# Fitting a minibinder to a helical Sel1 repeat surface

The chemical problem at this site was to cover exposed aliphatic and aromatic side chains while accommodating the charged groups among them. Burying a nonpolar surface is generally favorable, whereas burying a carboxylate without a partner is costly. The target was a Sel1 repeat family protein from Jiella, possibly a single domain of it, and the binder was a helical protein of 93 residues. All structures and binding effects here were computed, not measured, and may be mistaken.

Target sequence: MDIQGFLASVENGGAYVEADLLVDLGMRAALGRDGGVDLVSAHMYFNLADRKGAAGAAVYRQDVAQQMTRAEIVQALKAARHWLSLH

Starting binder: MSHLGHLKEPRDLALEKTGEAAKESNTPNPEAEEKAIMNMLSYAKLFVKLTKLIKKEEGEKFDKKENKDILKEPFKGSSISDEMIEIFLKSIL

Modelled complex:
Amino acid sequence: MDIQGFLASVENGGAYVEADLLVDLGMRAALGRDGGVDLVSAHMYFNLADRKGAAGAAVYRQDVAQQMTRAEIVQALKAARHWLSLH
Amino acid sequence: MSHLGHLKEPRDLALEKTGEAAKESNTPNPEAEEKAIMNMLSYAKLFVKLTKLIKKEEGEKFDKKENKDILKEPFKGSSISDEMIEIFLKSIL
Repeated sequence: MDIQGFLASVENGGAYVEADLLVDLGMRAALGRDGGVDLVSAHMYFNLADRKGAAGAAVYRQDVAQQMTRAEIVQALKAARHWLSLH
Repeated sequence: MSHLGHLKEPRDLALEKTGEAAKESNTPNPEAEEKAIMNMLSYAKLFVKLTKLIKKEEGEKFDKKENKDILKEPFKGSSISDEMIEIFLKSIL
């Protein structure tokens, strides 16, 4: 195992694991992980996953948006913007 | 959910995924072992990144030793030696 080459691959691959993790979080929020559906968080996580290149995340985001009020969508967009501002 | 909650949930899931990938590395298939170790390290890096952001939001310092100890637990479940664990943790933290 080439340790330095391996660590470089981990550096380049990090966006994929984050995007996949965000899809997982979005699905858990949409399905009611702890007995409650949280569509605002789901939309936010799917939006972030889509920005990081997760296939299908845009469709998941659109699907949850159809079940949301405009106020909830605005709230989710603000949450995603805030999350991005921290990075 | 709060902005801090939106950092803590991914942080906790990243640590969970680190441990799952560590367990998956215990396989006789060397290609699968390498991929599992790569995933383990990638999720551990994500855990560290999110923990640093959480500490910044809380107005607290990131404790390198504390988080090294947290990551040792799932890493010890992997197929890699203690020496390699130290090398990888030093690189991530």

In the starting model, binder helix 1 lay against target Leu21, Leu25, Tyr45 and the region around Trp83. Helix 2 ran from target Phe6 and Val10 past Glu18 to His87, and helix 4 covered target Ile3, Phe6 and Leu7. In each round, a script made substitutions in the parent sequence, meaning the best binder so far, and the variant was compared with that parent.

## Round 1: I37V and L53F

I37V shortened a side chain resting on target Phe6, and L53F enlarged one beside target His87. Predicted affinity was much lower, so the parent sequence stayed. Binder Val37 still met Phe6 and Phe53 added target Leu86, but binder His6 traded its hydrogen bond with target Ser41 for one with His82. The new ring may have disturbed helix 1, although neither substitution was tested alone.

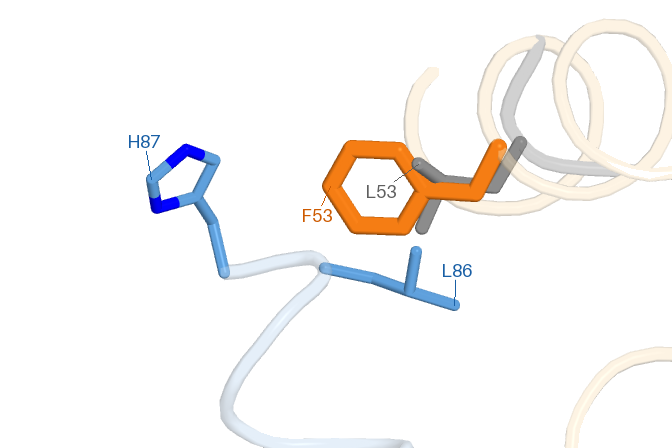
L53F beside target Leu86 and His87, with the old side chain gray, the new one orange and target residues blue. In every panel, a dashed line is a polar contact in that particular model; some don't hold up in repeat predictions, and the text doesn't count them.

## Round 2: L46N and K49H

L46N and K49H changed neighbors of target Glu18: the leucine lay against it and the lysine formed a salt bridge. The modelled interface deteriorated sharply, and both were discarded. Binder Asn46 hydrogen-bonded to the Glu18 backbone, while His49 met target Tyr16 and His87 without forming the bridge. Possibly the new hydrogen bond could not repay the loss of leucine's nonpolar packing.

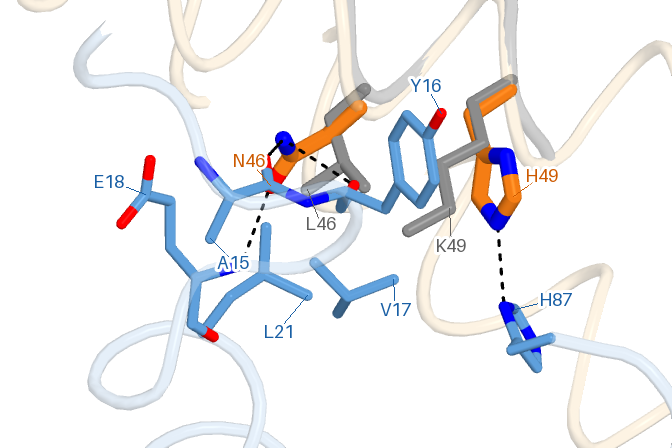
L46N and K49H near target Tyr16, Val17, Glu18 and His87.

## Round 3: M38L, L41I and K45E

M38L and L41I reshaped the cover over target Phe6 and Val10, while K45E reversed a charge paired with target Glu11. The combination was predicted to be neutral and was not kept. Binder Leu38 spread across target Phe6, Ser9 and Val10, Ile41 left Phe6, and the salt bridge disappeared. Either that bridge mattered little or the new packing offset it.

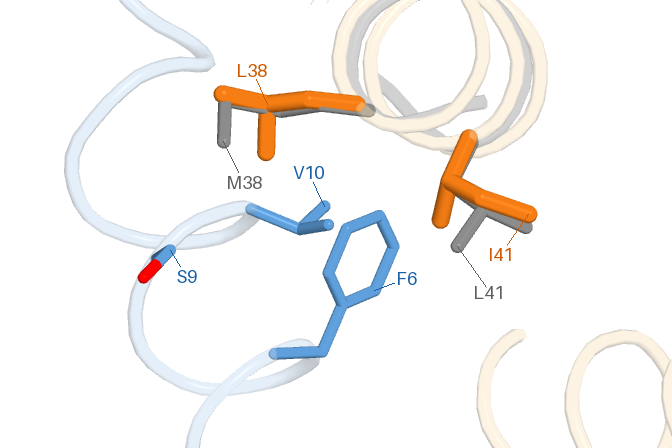
M38L and L41I with target Phe6, Ser9 and Val10.

## Round 4: E9I and L46F

E9I removed a salt bridge partner of target Arg33, and L46F replaced the leucine against target Glu18. This variant was expected to be a much weaker binder and was dropped. It could not be placed reliably on the target, so no contacts explained the result. Crowding at binder position 46 was one possibility.

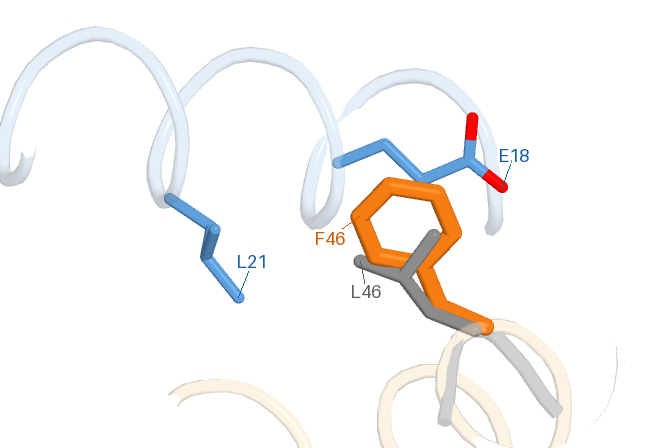
L46F with target Glu18 and Leu21.

## Round 5: L7Y, Y43V and L50F

L7Y altered a contact with target Trp83 and Leu86, Y43V shrank the residue over target Val17 and Leu21, and L50F enlarged one that grazed Trp83. The set was predicted to be strongly deleterious, and the parent sequence stood. No trustworthy binding geometry emerged. Adding bulk near Trp83 while removing it elsewhere may have spoiled the fit.

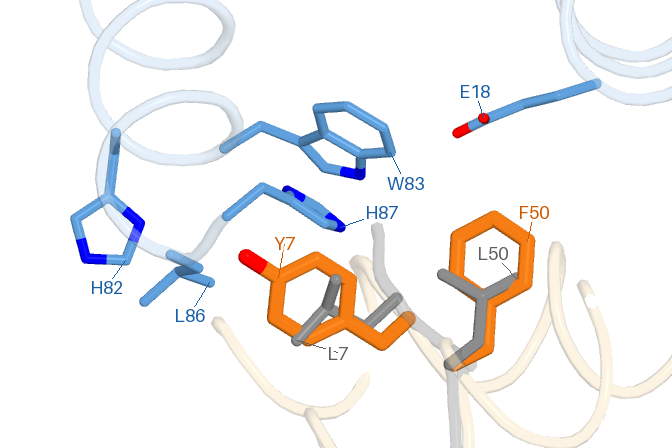
L7Y and L50F, overlaid on the parent's pose, near target Glu18, Trp83 and Leu86.

## Round 6: L50N, L53Q and F88W

L50N and L53Q put amides in place of leucines near target Trp83 and His87, and F88W enlarged the ring on target Phe6 and Leu7. Predicted affinity was lower, and none was retained. Binder Trp88 additionally reached target Ile3, Gln53 shifted to target Leu86, and Asn50 only brushed His87. Amides are costly to strip of water, which may have outweighed the larger ring's coverage.

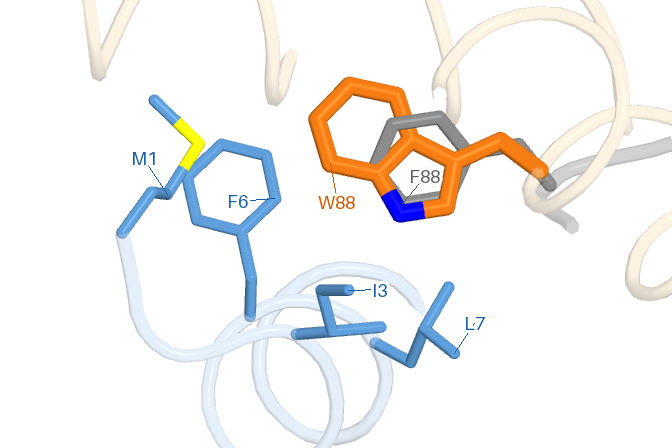
F88W among target Met1, Ile3, Phe6 and Leu7.

## Round 7: I37L and L53I

I37L and L53I swapped isomers at the contacts with target Phe6 and His87, respectively. The modelled interface improved, and this variant became the parent sequence. Binder Leu37 stayed on Phe6, Ile53 touched target Leu86 as well as His87, and binder Pro10 gained target Tyr45. With size and polarity essentially unchanged, side-chain branching probably made the difference, though the credit could not be assigned to either position.

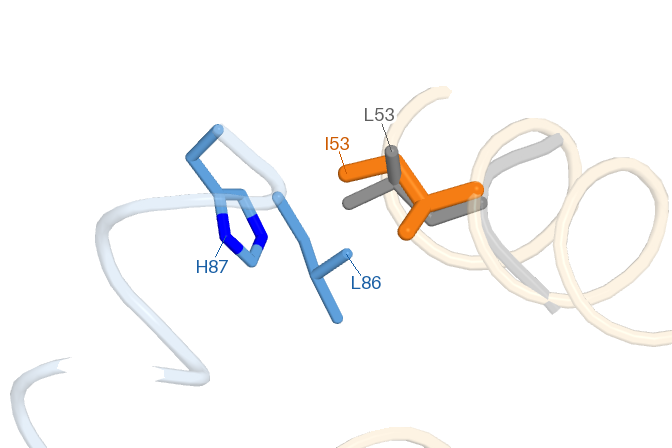
L53I beside target Leu86 and His87.

## Round 8: L7A, L41V and K45Q

L7A and L41V trimmed side chains on target Leu86 and Val10, and K45Q removed the charge facing target Glu11. The result was expected to be a far weaker binder and was set aside. Its placement was too uncertain to read contacts from. Since round 3 had tolerated changes at binder positions 41 and 45, losing Leu7 was the leading suspect.

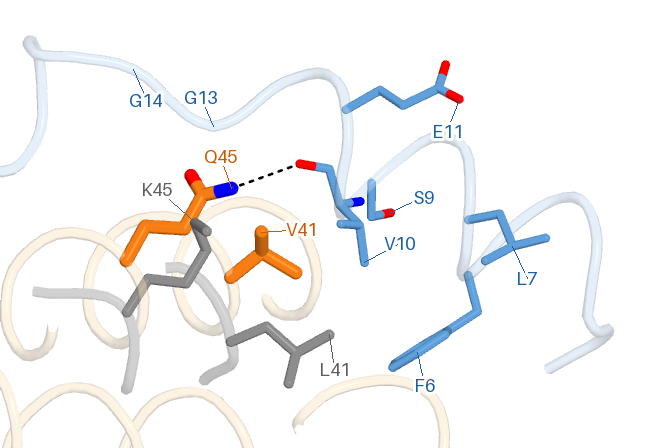
L41V and K45Q near target Phe6, Val10 and Glu11.

## Round 9: L13A and E57N

L13A cut back a leucine lying across target Leu21, Asp24 and Leu25, while E57N shortened a neighbor of target Leu86. Predicted affinity was far lower, so the parent sequence remained. Binder Ala13 lost Asp24, and Asn57 scarcely reached Leu86. A new salt bridge from binder Glu16 to target Arg28 did not compensate, suggesting that the leucine's buried bulk mattered more.

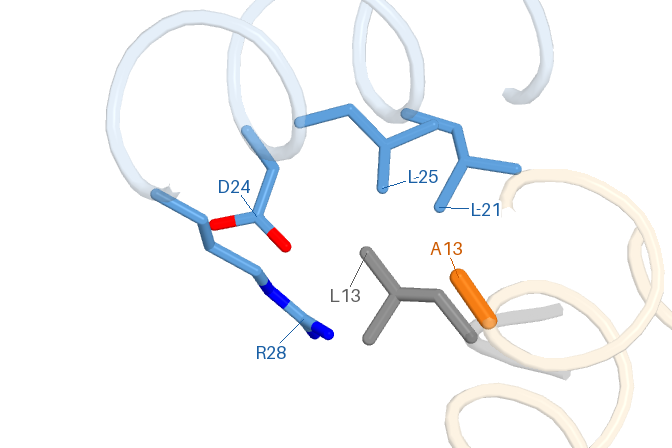
L13A with target Leu21, Asp24, Leu25 and Arg28.

## Round 10: H3M, P10A and M38I

H3M replaced a histidine against target His82, P10A a proline on target Leu25 and Tyr45, and M38I a methionine on target Phe6 and Ser9. Together they were predicted to be beneficial, and all entered the parent sequence.

Binder Met3 extended across target Ala79, His82, Trp83 and Leu86, a largely nonpolar patch that plausibly suited a flexible thioether. Binder Ile38 added target Val10, and binder His6 gained a hydrogen bond to Tyr45. Binder Ala10 made only light contact, but it restored the backbone NH that proline lacks and may have steadied helix 1. Any of these could have contributed.

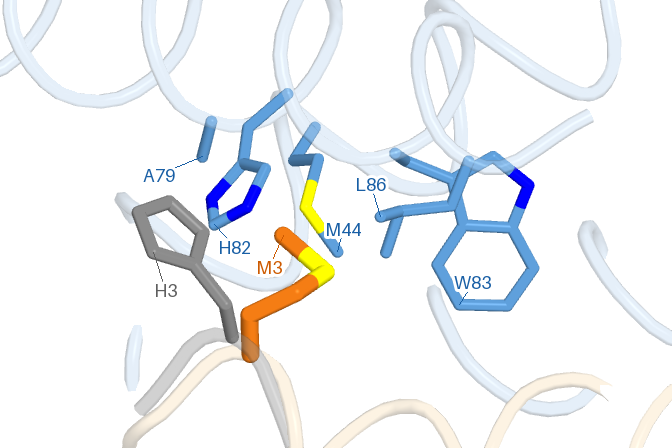
H3M with target Met44, Ala79, His82, Trp83 and Leu86.

## Round 11: E9F and S42I

E9F and S42I put hydrophobic groups in place of polar ones touching target Leu25 and Val17. The modelled interface deteriorated greatly, and neither was kept. Binder Phe9 lay against target Asp34, a poor chemical match. Binder Ile42 added target Val10 and Gly13, but binder Ile38 lost Val10 and Phe88 lost target Phe6. The new packing may have displaced the old.

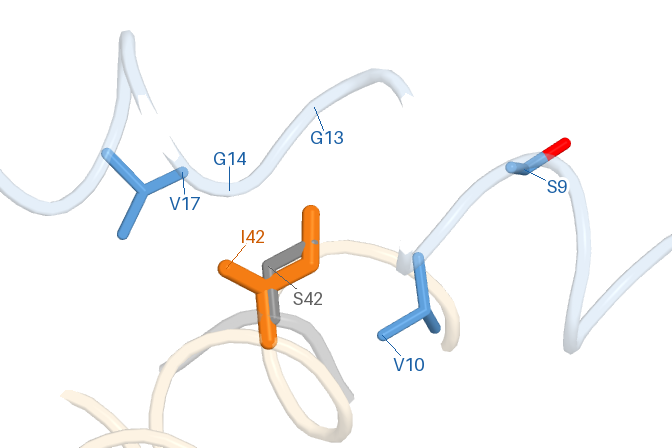
S42I near target Val10, Gly13, Gly14 and Val17.

## Round 12: I38M and S42M

I38M restored methionine over target Phe6, Ser9 and Val10, and S42M lengthened the serine beside target Val17. Predicted affinity was about the same, leaving the parent sequence in place. Binder Met38 kept those partners, while Met42 reached target Val10, Gly13 and Val17. Position 42 apparently had room for a larger residue, perhaps provided that it was flexible and unbranched.

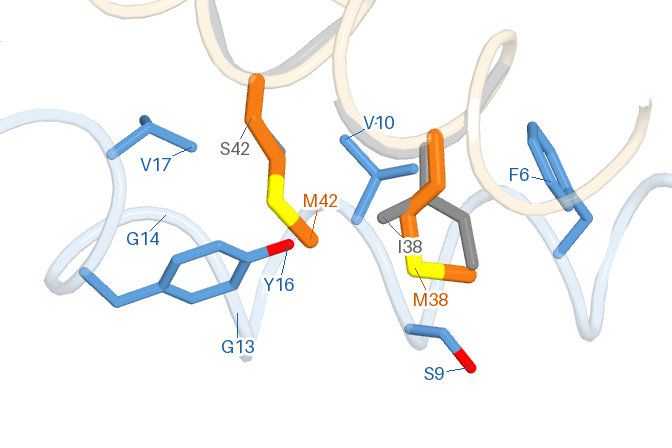
S42M and I38M along target Phe6, Val10, Gly13 and Val17.

## Round 13: E57V and M84V

E57V changed a residue just within reach of target Leu86, and M84V one resting on target Ile3. The pair was predicted to be neutral and was not adopted. Binder Val57 settled on Leu86 and Val84 added target Phe6, while binder Phe88 lost that ring. Packing seemed to have been redistributed without a net gain.

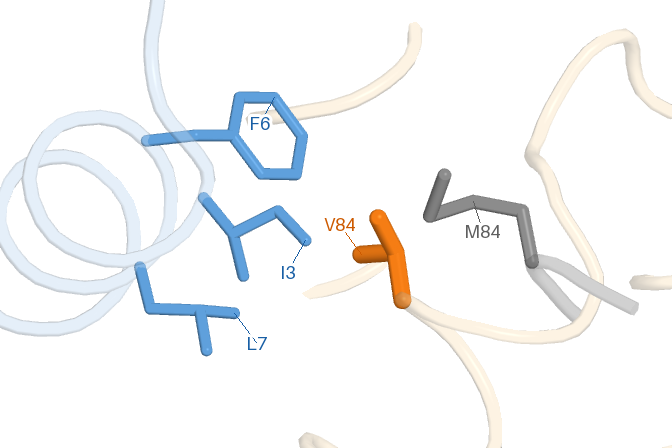
M84V with target Ile3, Phe6 and Leu7.

## Round 14: A10F, L37Y and I53Y

A10F enlarged an alanine that skimmed target Leu21, Leu25 and Trp83. L37Y added a ring at target Phe6, and I53Y another at target Leu86 and His87. A much weaker binder was expected, and the variant was dropped. Binder Phe10 made broad contact, reaching target Glu18 and Leu22, and Tyr37 kept Phe6. However, binder Tyr53 lost His87, Lys49 lost Glu18 and Leu50 lost Trp83. The rings probably pushed established partners apart.

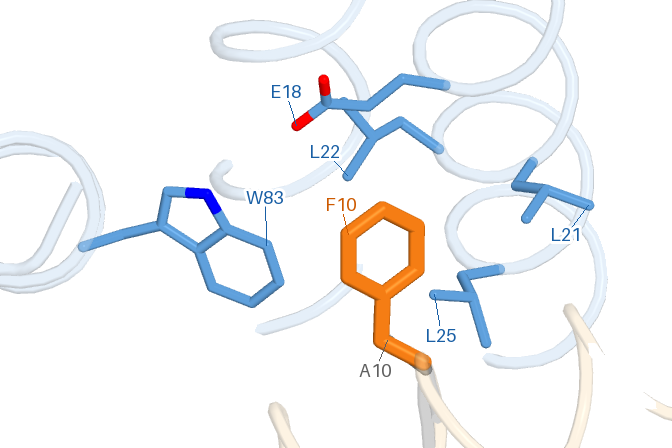
A10F among target Glu18, Leu21, Leu22, Leu25 and Trp83.

## Round 15: E9A, I53L and G77K

E9A trimmed a contact with target Leu25, I53L restored leucine beside target Leu86 and His87, and G77K changed a helix 3 residue with no consistent target partner. The modelled interface neither improved nor deteriorated appreciably, so the parent sequence stayed. Binder Ala9 made only glancing contact, Leu53 lost Leu86, and Lys77 found no partner. This hinted that neither Glu9 nor the exact isomer at binder position 53 was essential.

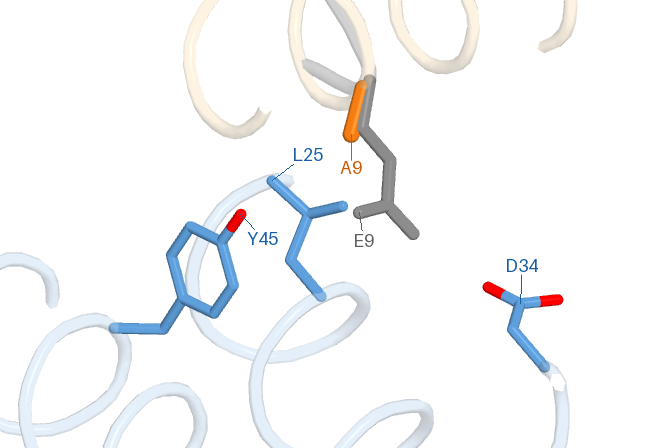
E9A near target Leu25, Asp34 and Tyr45.

## Round 16: L37P and S42N

L37P replaced a leucine on target Phe6, and S42N the serine at target Val17. They were predicted to be highly deleterious and were discarded. Binder Asn42 hydrogen-bonded to the backbone of target Gly14, but binder Pro37 lost steady contact and Ile38 came away from target Phe6 and Val10. Proline likely distorted helix 2, although the asparagine may have shared the blame.

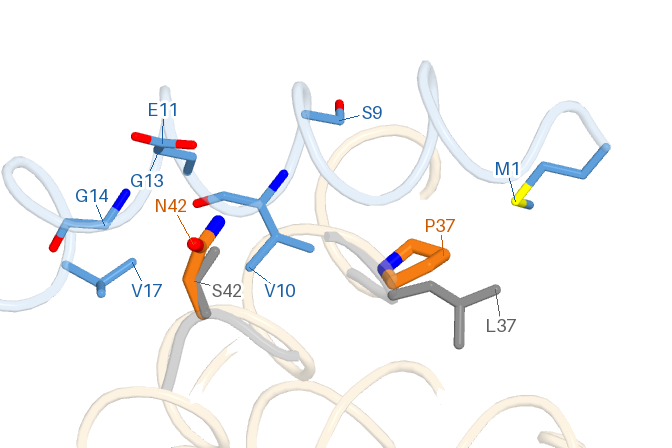
S42N and L37P with target Val10, Gly13, Gly14 and Val17.

## Round 17: K49S and S91I

K49S removed the lysine that paired with target Glu18 and touched His87, while S91I enlarged a serine at the edge of target Leu7. A comparable binder was expected, and the parent sequence was retained. Binder Ser49 had no lasting contact, whereas Ile91 rested on target Leu7. The salt bridge therefore looked dispensable, or at least replaceable by packing elsewhere.

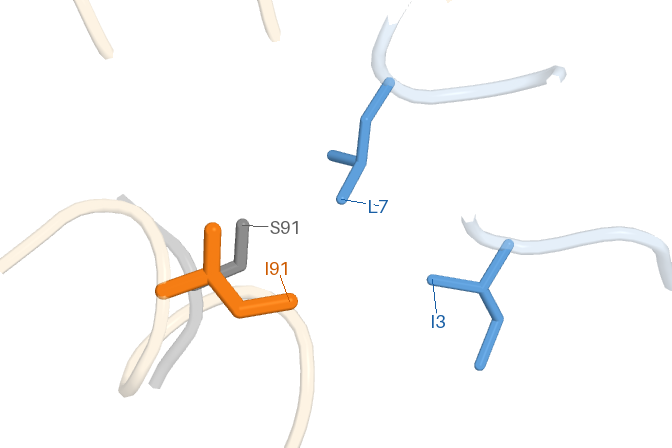
S91I beside target Ile3 and Leu7.

## Round 18: H6I, L41V and K45R

H6I replaced a histidine hydrogen-bonded to target Ser41 and Tyr45, L41V shortened a contact with target Phe6 and Val10, and K45R exchanged the cation at target Glu11. Predicted affinity hardly changed, and none was carried forward. Binder Ile6 lost the hydrogen bonds but still lay against target Met44, Tyr45 and Trp83, while binder Val41 and Arg45 kept their partners. Filling the space at position 6 may have sufficed, though new polar contacts from binder Glu9 and Glu16 could have compensated.

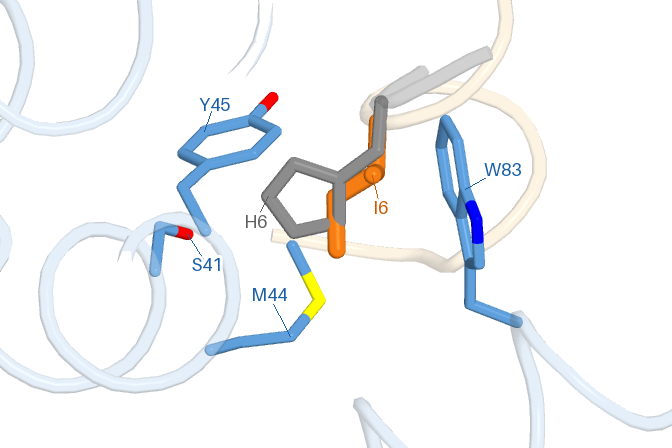
H6I with target Ser41, Met44, Tyr45 and Trp83.

## The resulting design

The best design came from round 10 and carried H3M, P10A, I37L, M38I and L53I. It was expected to be a much stronger binder than the starting design, and its interface was modelled with confidence.

Final binder: MSMLGHLKEARDLALEKTGEAAKESNTPNPEAEEKALINMLSYAKLFVKLTKIIKKEEGEKFDKKENKDILKEPFKGSSISDEMIEIFLKSIL

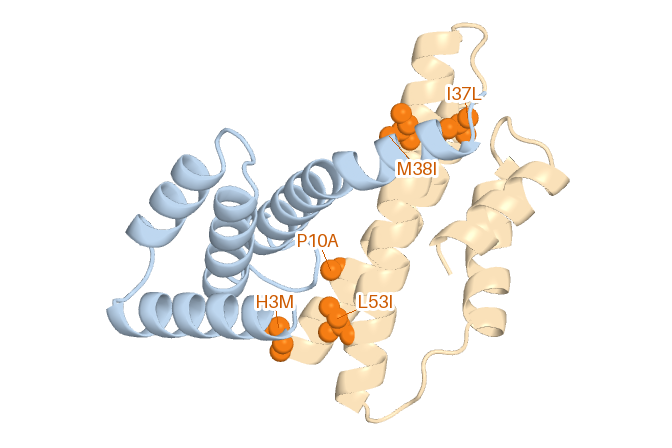
The final complex, with the target pale blue, the binder pale orange and side chains that differ from the start as orange spheres.

## What this target wanted from a binder

The predictions favored medium-sized nonpolar side chains on regular helices, although substitutions always came in groups, so individual preferences remained inferences. On binder helix 1, they favored Met3 and Leu7 around target Trp83, histidine or isoleucine at position 6, a small alanine at 10, and Leu13 over target Leu21 and Leu25.

On helix 2, they favored aliphatic residues or methionine at 37, 38 and 41 over target Phe6 and Val10, and serine or methionine at 42. Binder Tyr43 and Leu46 covered target Val17, Glu18 and Leu21, while Leu50 and an isoleucine or leucine at 53 met the target's C-terminal end. Nonpolar residues at binder positions 84 and 88 completed the cover over target Ile3 and Leu7.

The salt bridges from binder Lys45 and Lys49 each appeared negotiable. The predictions disfavored variants that truncated binder Leu7 or Leu13, put proline at 37, made 46 or 50 polar, or added aromatic rings at 7, 9, 10, 37, 46, 50 or 53. Extra contacts alone were a poor guide to predicted affinity, because they often came at the expense of existing ones.